User: What surface does this minibinder cover on its target, a DUF6169 family protein from Niastella?

Target: MYKISYDPSSGSYHFRTENGLTFLCGFRNRTRDLSPVLGIYDIEVWEFYFNSYKTDEQNDSLKKFDKRVSTCISHLIFKFLAPELRVVLYTCDSSDGRHEVRHNLFKQWFNNLVERENYTRLPIEIDQKDETLDLVASARGGIITRKDFPHMDILQKELIDKLPDIFREKIGLLQHSTSPTIST

Starting binder: HEDDEDDEDDEQEEDEEDDEQEEKFSKEYLRLSEELDDLFEELERVVKEFRKSKGGSPKAQKRYKEKLRELRRRIDRVMQELNELIDRYL

Structure prediction before any mutation:
């Protein structure tokens, strides 16, 4: 596992890989943005985000698979969920057409969690027909929380009502965003 | 847990940090990633040309839609291969 540093001024975590990448990760509180009902039930929803950038000039490094990145991300998610009842929300960036791969990576990161048997992952899978192109566009994401999370029915209902807002920039096939957004 | 402490004979014989096995996964991952990038770029290009051709013949529009469907099938296939590769490595 790479050494993970925390920046309290931004609330972000970062680590540098041997392949010359720097990963910037964090959790953004989305509870108020999503629904006032969540606050009534003391449900906290935090969106996990991660971005990578080159610390030197190696385009090849961005495509190289590195297990230790997976270990770092699983560790961050576990450390965030372990002390408190929280919900981690993630949305898979689709700007490069790789949201299905990111969806699978989140499944694998979940499967590698410390004490995984105490947690559950609920995938979010949206398919949307583009009538003009006669193709299906998609968005992928999910939530990770403890299996014994209270009010799971409330959480799911409120998330379903907000799916269009949560995934508005994540429907992939033809849409392209150049911004590293707050969360993926 | 299972990250780096497995004691299977096959993994022990190859060393779980064996540079040759990791290099094989990285080469295949890179190959599939480049293919996906190329296909996605072509998909974006064809979409742009389809949109520019909206005043064109119905025959040309049908040809663009057939191309888009074929590119989507190829992208789906490459993504499935990538996910299978990742599943084996992780």
């Amino acid at each position: 596992m790479y050494k993970i540093s925390y920046d309290p001024s931004s609330g972000s975590y970062h680590f540098r890989t041997e392949n010359g990448l720097t990963f910037l990760c964090g959790f953004r509180n989305r509870t108020r943005d999503l629904s006032p009902v969540l606050g009534i039930y003391d449900i906290e929803v935090w969106e996990f985000y991660f971005n990578s950038y080159k610390t030197d000039e190696q385009n090849d490094s961005l495509k190289k698979f590195d297990k230790r990145v997976s270990t770092c991300i699983s560790h961050l998610i576990f450390k965030f969920l372990a002390p408190e009842l929280r919900v981690v929300l993630y949305t898979c960036d689709s700007s490069d057409g790789r949201h299905e791969v990111r969806h699978n990576l989140f499944k694998q990161w979940f499967n590698n969690l410390v004490e995984r048997e105490n947690y559950t992952r609920l995938p979010i899978e949206i398919d949307q027909k583009d009538e003009t192109l006669d193709l299906v566009a998609s968005a992928r994401g999910g939530i990770i929380t403890r299996k014994d999370f209270p009010h799971m029915d409330i959480l799911q209902k409120e998330l379903i009502d907000k799916l269009p807002d949560i995934f508005r920039e994540k429907i992939g096939l033809l849409q392209h965003s150049t911004s590293p957004t707050i969360s993926t | 847990h299972e990250d780096d402490e497995d004691d299977e004979d096959d993994e022990q014989e190859e060393d779980e940090e064996d540079d040759e096995q990791e290099e094989k996964f990285s080469k295949e991952y890179l190959r599939l990633s480049e293919e996906l990038d190329d296909l996605f770029e072509e998909l974006e290009r064809v979409v742009k040309e389809f949109r520019k051709s909206k005043g064109g013949s119905p025959k040309a529009q049908k040809r663009y839609k057939e191309k888009l469907r074929e590119l989507r099938r190829r992208i789906d296939r490459v993504m499935q291969e990538l996910n299978e590769l990742i599943d084996r490595y992780l």

Expert: Its two helices cover the target's loop from Lys63 to Phe65, the stretch from Ser95 to Gln108, and a largely nonpolar patch around Leu133 and Leu135. All structures and binding outcomes here are computed, not measured.

User: Call the best binder so far the template, and compare each mutant with it. Is binding preserved, improved, or reduced following R72K+M79R+D87Y?

Expert: Greatly reduced, by prediction. In the template, binder Arg72 grazes target Leu135, Met79 rests on target Glu100, and Asp87 hydrogen-bonds to target Asn104 and Gln108. The mutant cannot be placed reliably, so its contacts offer no explanation.

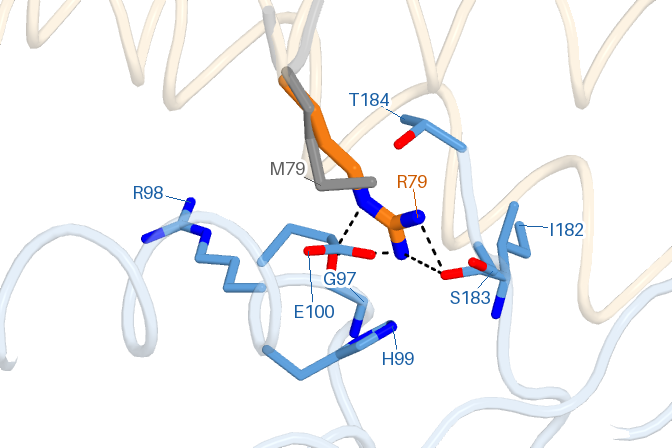
M79R, with the old side chain gray, the new one orange, and target residues including Gly97 to Glu100 blue. These views use one predicted model apiece and draw its polar contacts as dashes; the description keeps to bonds found in a majority of the models.

User: Label N83L+Y89F as gain, loss, or neutral for binding.

Expert: A predicted loss. Binder Leu83 still touches target Asn104 but cannot form asparagine's hydrogen bond. Binder Phe89 stays against target Phe65 and Lys67, without the backbone bond to Lys67, and binder Asp37 loses its salt bridge to target Lys63. These missing polar links may explain the drop.

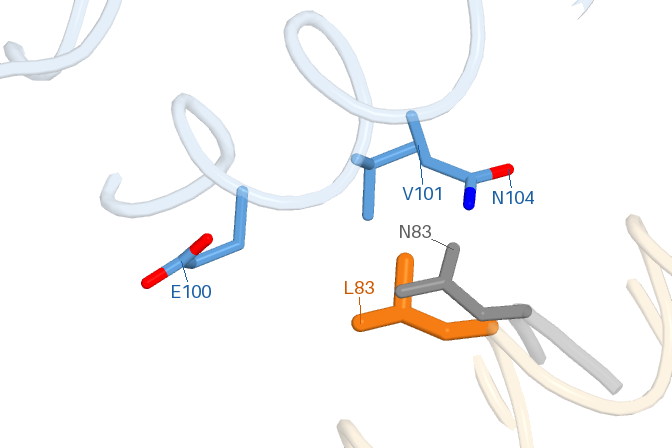
N83L beside target Glu100, Val101 and Asn104.

User: Suppose someone swaps in F40S+V47I+R72F. Is that an upgrade?

Expert: No, a predicted downgrade. Binder Phe40 covers target Ser95 to Gly97 and Leu173, whereas the small serine reaches only Asp96, bonding to its backbone. Binder residue 47 loses target Leu133, though Phe72 settles on target Leu135. Reduced nonpolar packing is a plausible cause.

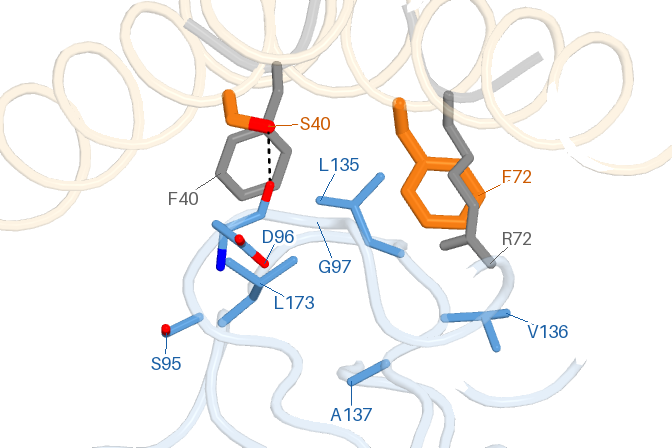
F40S and R72F with target Ser95 to Gly97 and Leu135 to Ala137.

User: Does R72Q preserve, improve, or reduce binding?

Expert: It improves predicted binding and becomes the template. Where arginine only grazes the target, binder Gln72, in the second helix, lies against target Leu135 and hydrogen-bonds to the backbone of Val136. A shorter, uncharged side chain seems to suit this nonpolar strand.

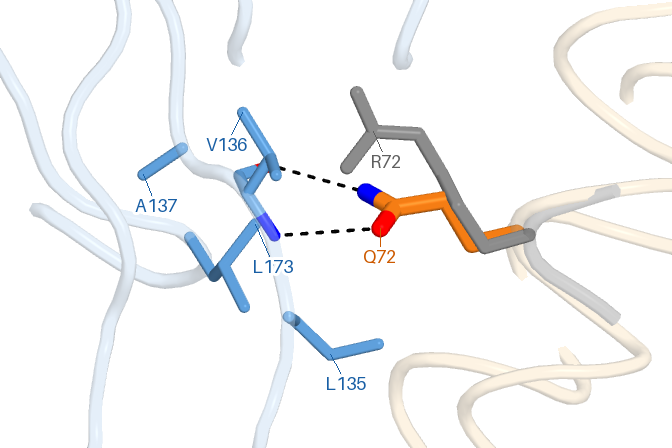
R72Q beside target Leu135, Val136, Ala137 and Leu173.

User: Is S33F+I86M+L90V a gain, a loss, or neutral?

Expert: A large predicted loss. Binder Phe33 spreads across target Leu62, Lys63, Arg98 and Val101, but the hydrogen bonding to Arg98 disappears. Binder residues 86 and 90 both leave target Phe65, and binder Asn83 loses its bond to target Asn104. No single mutation can be blamed.

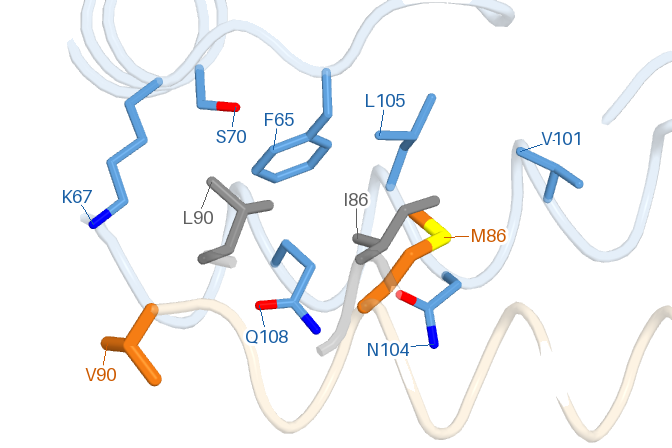
I86M and L90V near target Phe65, Lys67, Asn104 and Leu105.

User: Would D9G+F40M+M79Q be an upgrade?

Expert: Yes, a predicted upgrade, and all three mutations enter the template. Binder Met79 merely rests on target Glu100, while the amide of Gln79 hydrogen-bonds to the target backbone at Gly97, His99 and Glu100. Binder Met40 still covers target Asp96 and Gly97, and position 9 has no lasting contact either way. Gln79 is a plausible contributor, though its effect is not isolated.

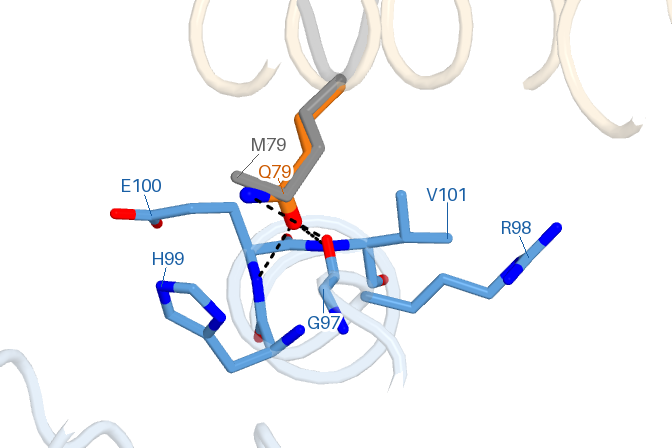
M79Q beside target Gly97 to Val101.

User: Is binding preserved, improved, or reduced following Q72V+D87N?

Expert: Preserved in the prediction, so the template stays. Binder Asn87 keeps the bonds to target Asn104 and Gln108, suggesting that charge is unnecessary there. Binder Val72 retains target Leu135 but loses the Val136 bond, so the earlier gain may owe more to removing arginine than to that bond.

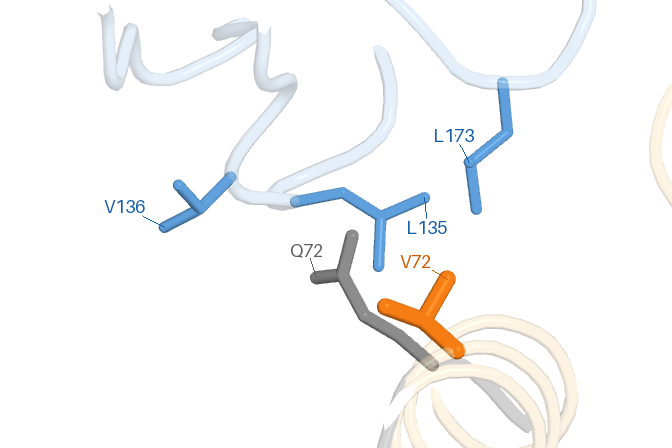
Q72V beside target Leu135, Val136 and Leu173.

User: How would you label F25N+Q72W+Q79Y: gain, loss, or neutral?

Expert: A large computed loss. Binder Trp72 only brushes target Val136, and Tyr79 keeps the backbone bond to target Gly97 but not those to His99 and Glu100. Binder residue 25 still touches target Phe65. The bulky rings may fit poorly where the glutamines sit.

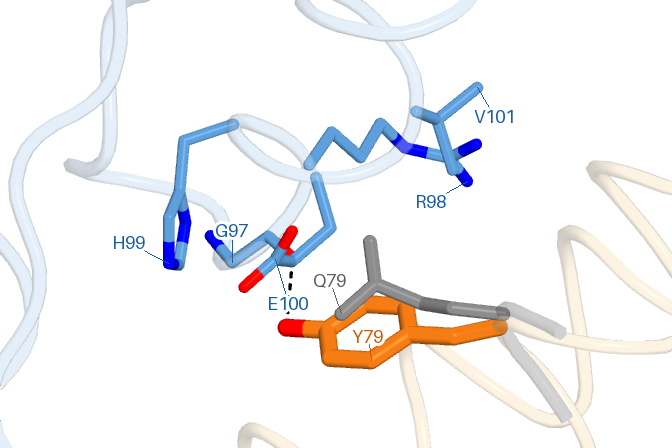
Q79Y beside target Gly97 to Val101.

User: Suppose L68A+E84A+Y89F goes in. Is that an upgrade?

Expert: No, the prediction is more of a wash. Binder Ala68 keeps target Leu135 but no longer reaches Leu133, and position 84 stays off the interface. Binder Phe89 meets target Phe65 and Lys67 as tyrosine does, so the hydroxyl looks dispensable.

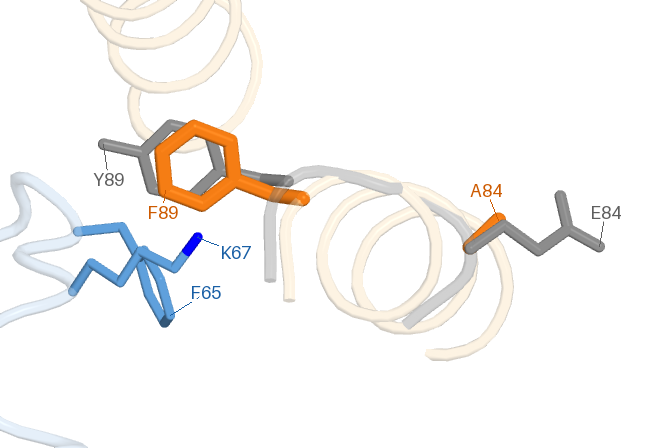
Y89F and E84A with target Phe65 and Lys67.

User: Does F25Q leave binding preserved, improved, or reduced?

Expert: Preserved, as modelled. Binder Gln25 leans on target Phe65 as phenylalanine does, so this first-helix position apparently needs no aromatic ring.

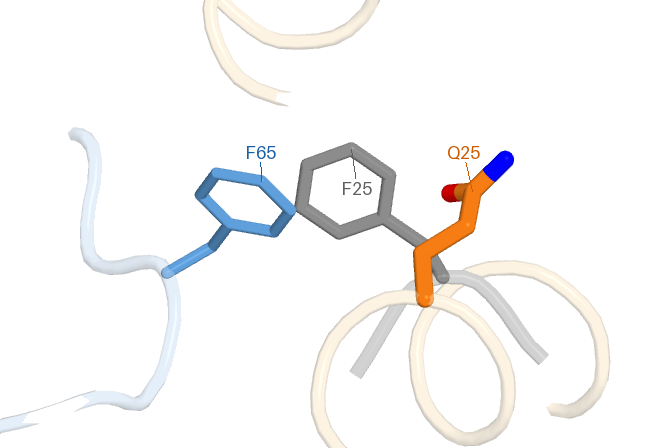
F25Q beside target Phe65.

User: Gain, loss, or neutral for E34D+V47E+D87H?

Expert: A large predicted loss. Binder Val47 nestles against target Leu133 and Leu174, whereas charged Glu47 hardly reaches Leu133. Binder His87 loses the hydrogen bonds to target Asn104 and Gln108, and residue 34 gives up only a faint contact with target Lys63. Both the charge beside leucines and the missing bonds could hurt.

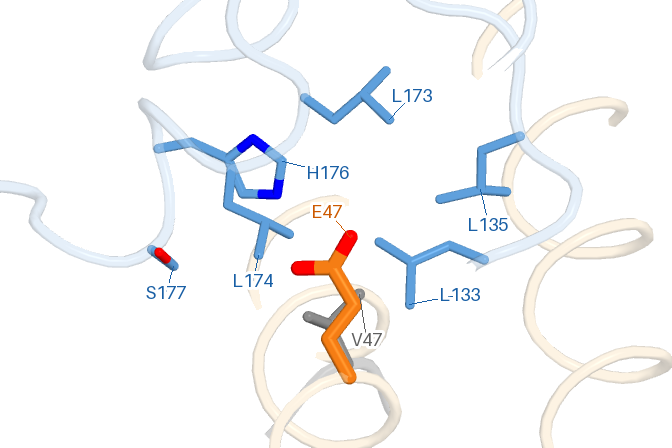
V47E near target Leu133, Leu135, Leu173 and Leu174.

User: Would swapping in Y29I+L68V be an upgrade?

Expert: No, it is expected to be a wash. Binder Ile29 keeps target Phe65 but leaves Lys63 and Lys64, while binder Val68 keeps only target Leu135. New contacts from binder Arg51 and Tyr64 to target Leu133 may compensate.

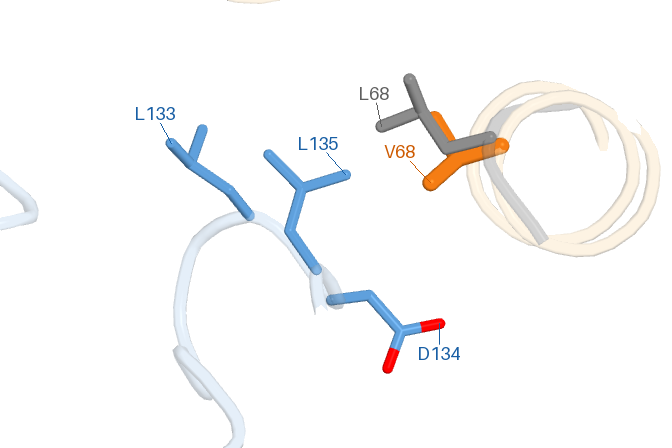
L68V beside target Leu133, Asp134 and Leu135.

User: Is binding preserved, improved, or reduced following F25G+S33D?

Expert: Improved, by prediction, and both mutations join the template. Binder Asp33, in the first helix, replaces serine's side-chain hydrogen bond to target Arg98 with a salt bridge and keeps the backbone bond. Binder Gly25 largely releases target Phe65, which binder Leu85 now touches, and binder Ser26 bonds to the backbone of target Lys64. Either the charge pairing or this rearrangement could help.

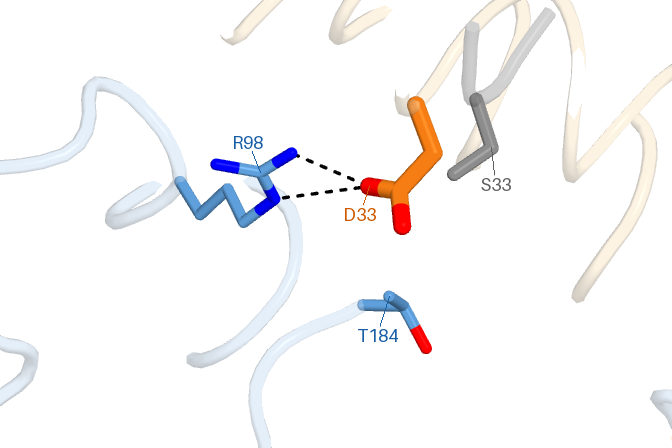
S33D with target Arg98 and Thr184.

User: Label L30E as gain, loss, or neutral.

Expert: Neutral, as computed. Binder residue 30 trades nonpolar contact with target Leu62 for a salt bridge to target Lys64, apparently an even exchange.

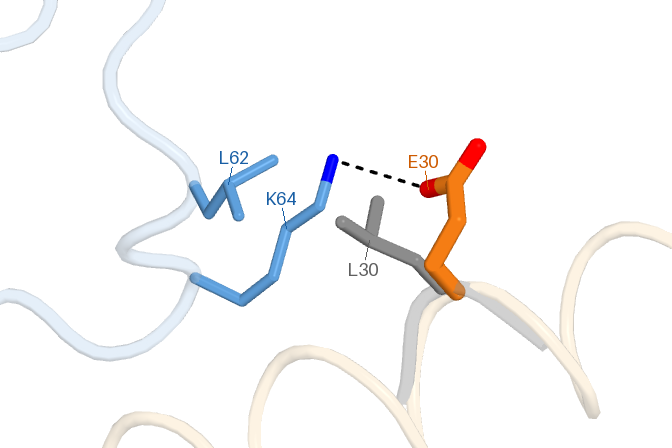
L30E beside target Leu62 and Lys64.

User: Suppose someone swaps in S26E. Is that an upgrade?

Expert: No, a predicted wash. Binder Glu26 bonds to the target backbone at Lys63 as well as Lys64 and touches Phe65. Binder Leu85 loses target Phe65, perhaps cancelling any benefit.

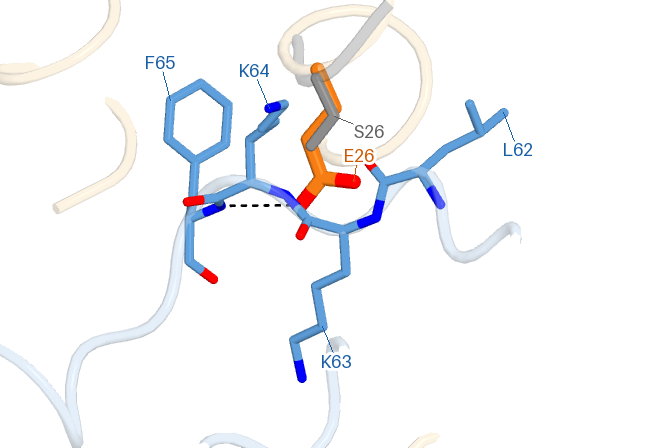
S26E beside target Leu62 to Phe65.

User: Does S26N+K65H preserve, improve, or reduce binding?

Expert: Predicted binding is preserved, and the template stays. Binder Asn26 adds a bond to the backbone of target Leu62. Binder His65 keeps lysine's contact with target Asp134 and bonds to the backbone of Thr132. The contacts do not explain why these additions bring no gain.

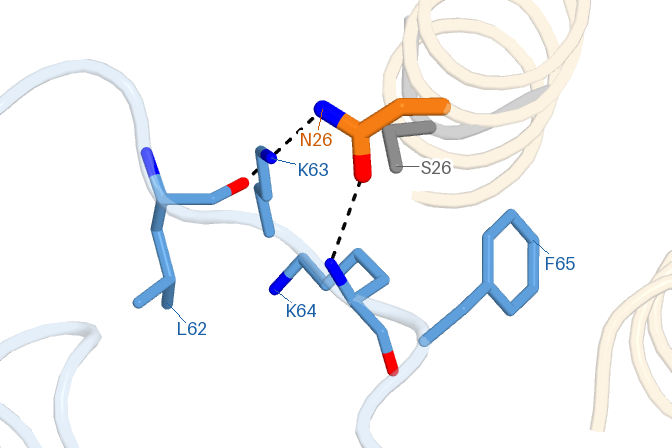
S26N beside target Leu62 to Phe65.

User: Which design is best overall, and what does this target want?

Expert: The best carries D9G+F25G+S33D+F40M+R72Q+M79Q. It is predicted to bind far better than the start, with a confidently modelled interface.

Its sequence: HEDDEDDEGDEQEEDEEDDEQEEKGSKEYLRLDEELDDLMEELERVVKEFRKSKGGSPKAQKRYKEKLRELQRRIDRVQQELNELIDRYL

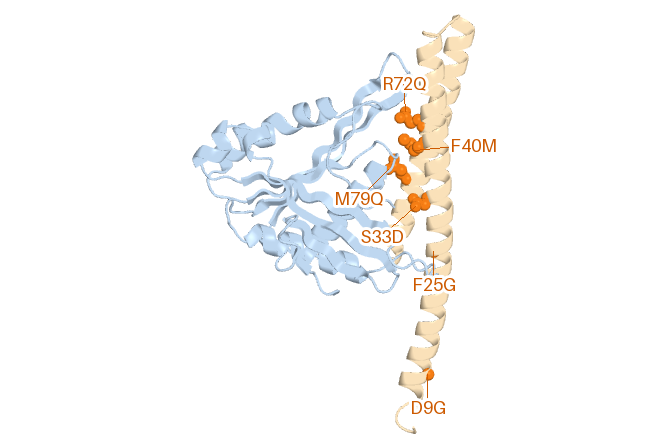
The final complex, with the target pale blue, the binder pale orange, and side chains that differ from the start as orange spheres.

On the binder's first helix, the predictions favor aspartates at 33 and 37 facing target Arg98, methionine at 40 over target Asp96 and Gly97, and nonpolar residues at 47 and 50 against target Leu133. On the second, they favor a modest uncharged residue at 72 beside target Leu135, glutamine at 79 along the target backbone from Gly97 to Val101, and hydrogen-bonding side chains for target Asn104 and Gln108: asparagine at 83, and aspartate or asparagine at 87. Hydrophobic binder residues at 85, 89 and 90 cover target Phe65.

Binder positions 25, 26, 30 and 68 appear tolerant, and extra hydrogen bonds do not guarantee a predicted gain. The predictions disfavor mutants with aromatic rings at 33, 72, 79 or 87, serine at 40, glutamate at 47, arginine at 79 or leucine at 83, although each of these appears only alongside other mutations.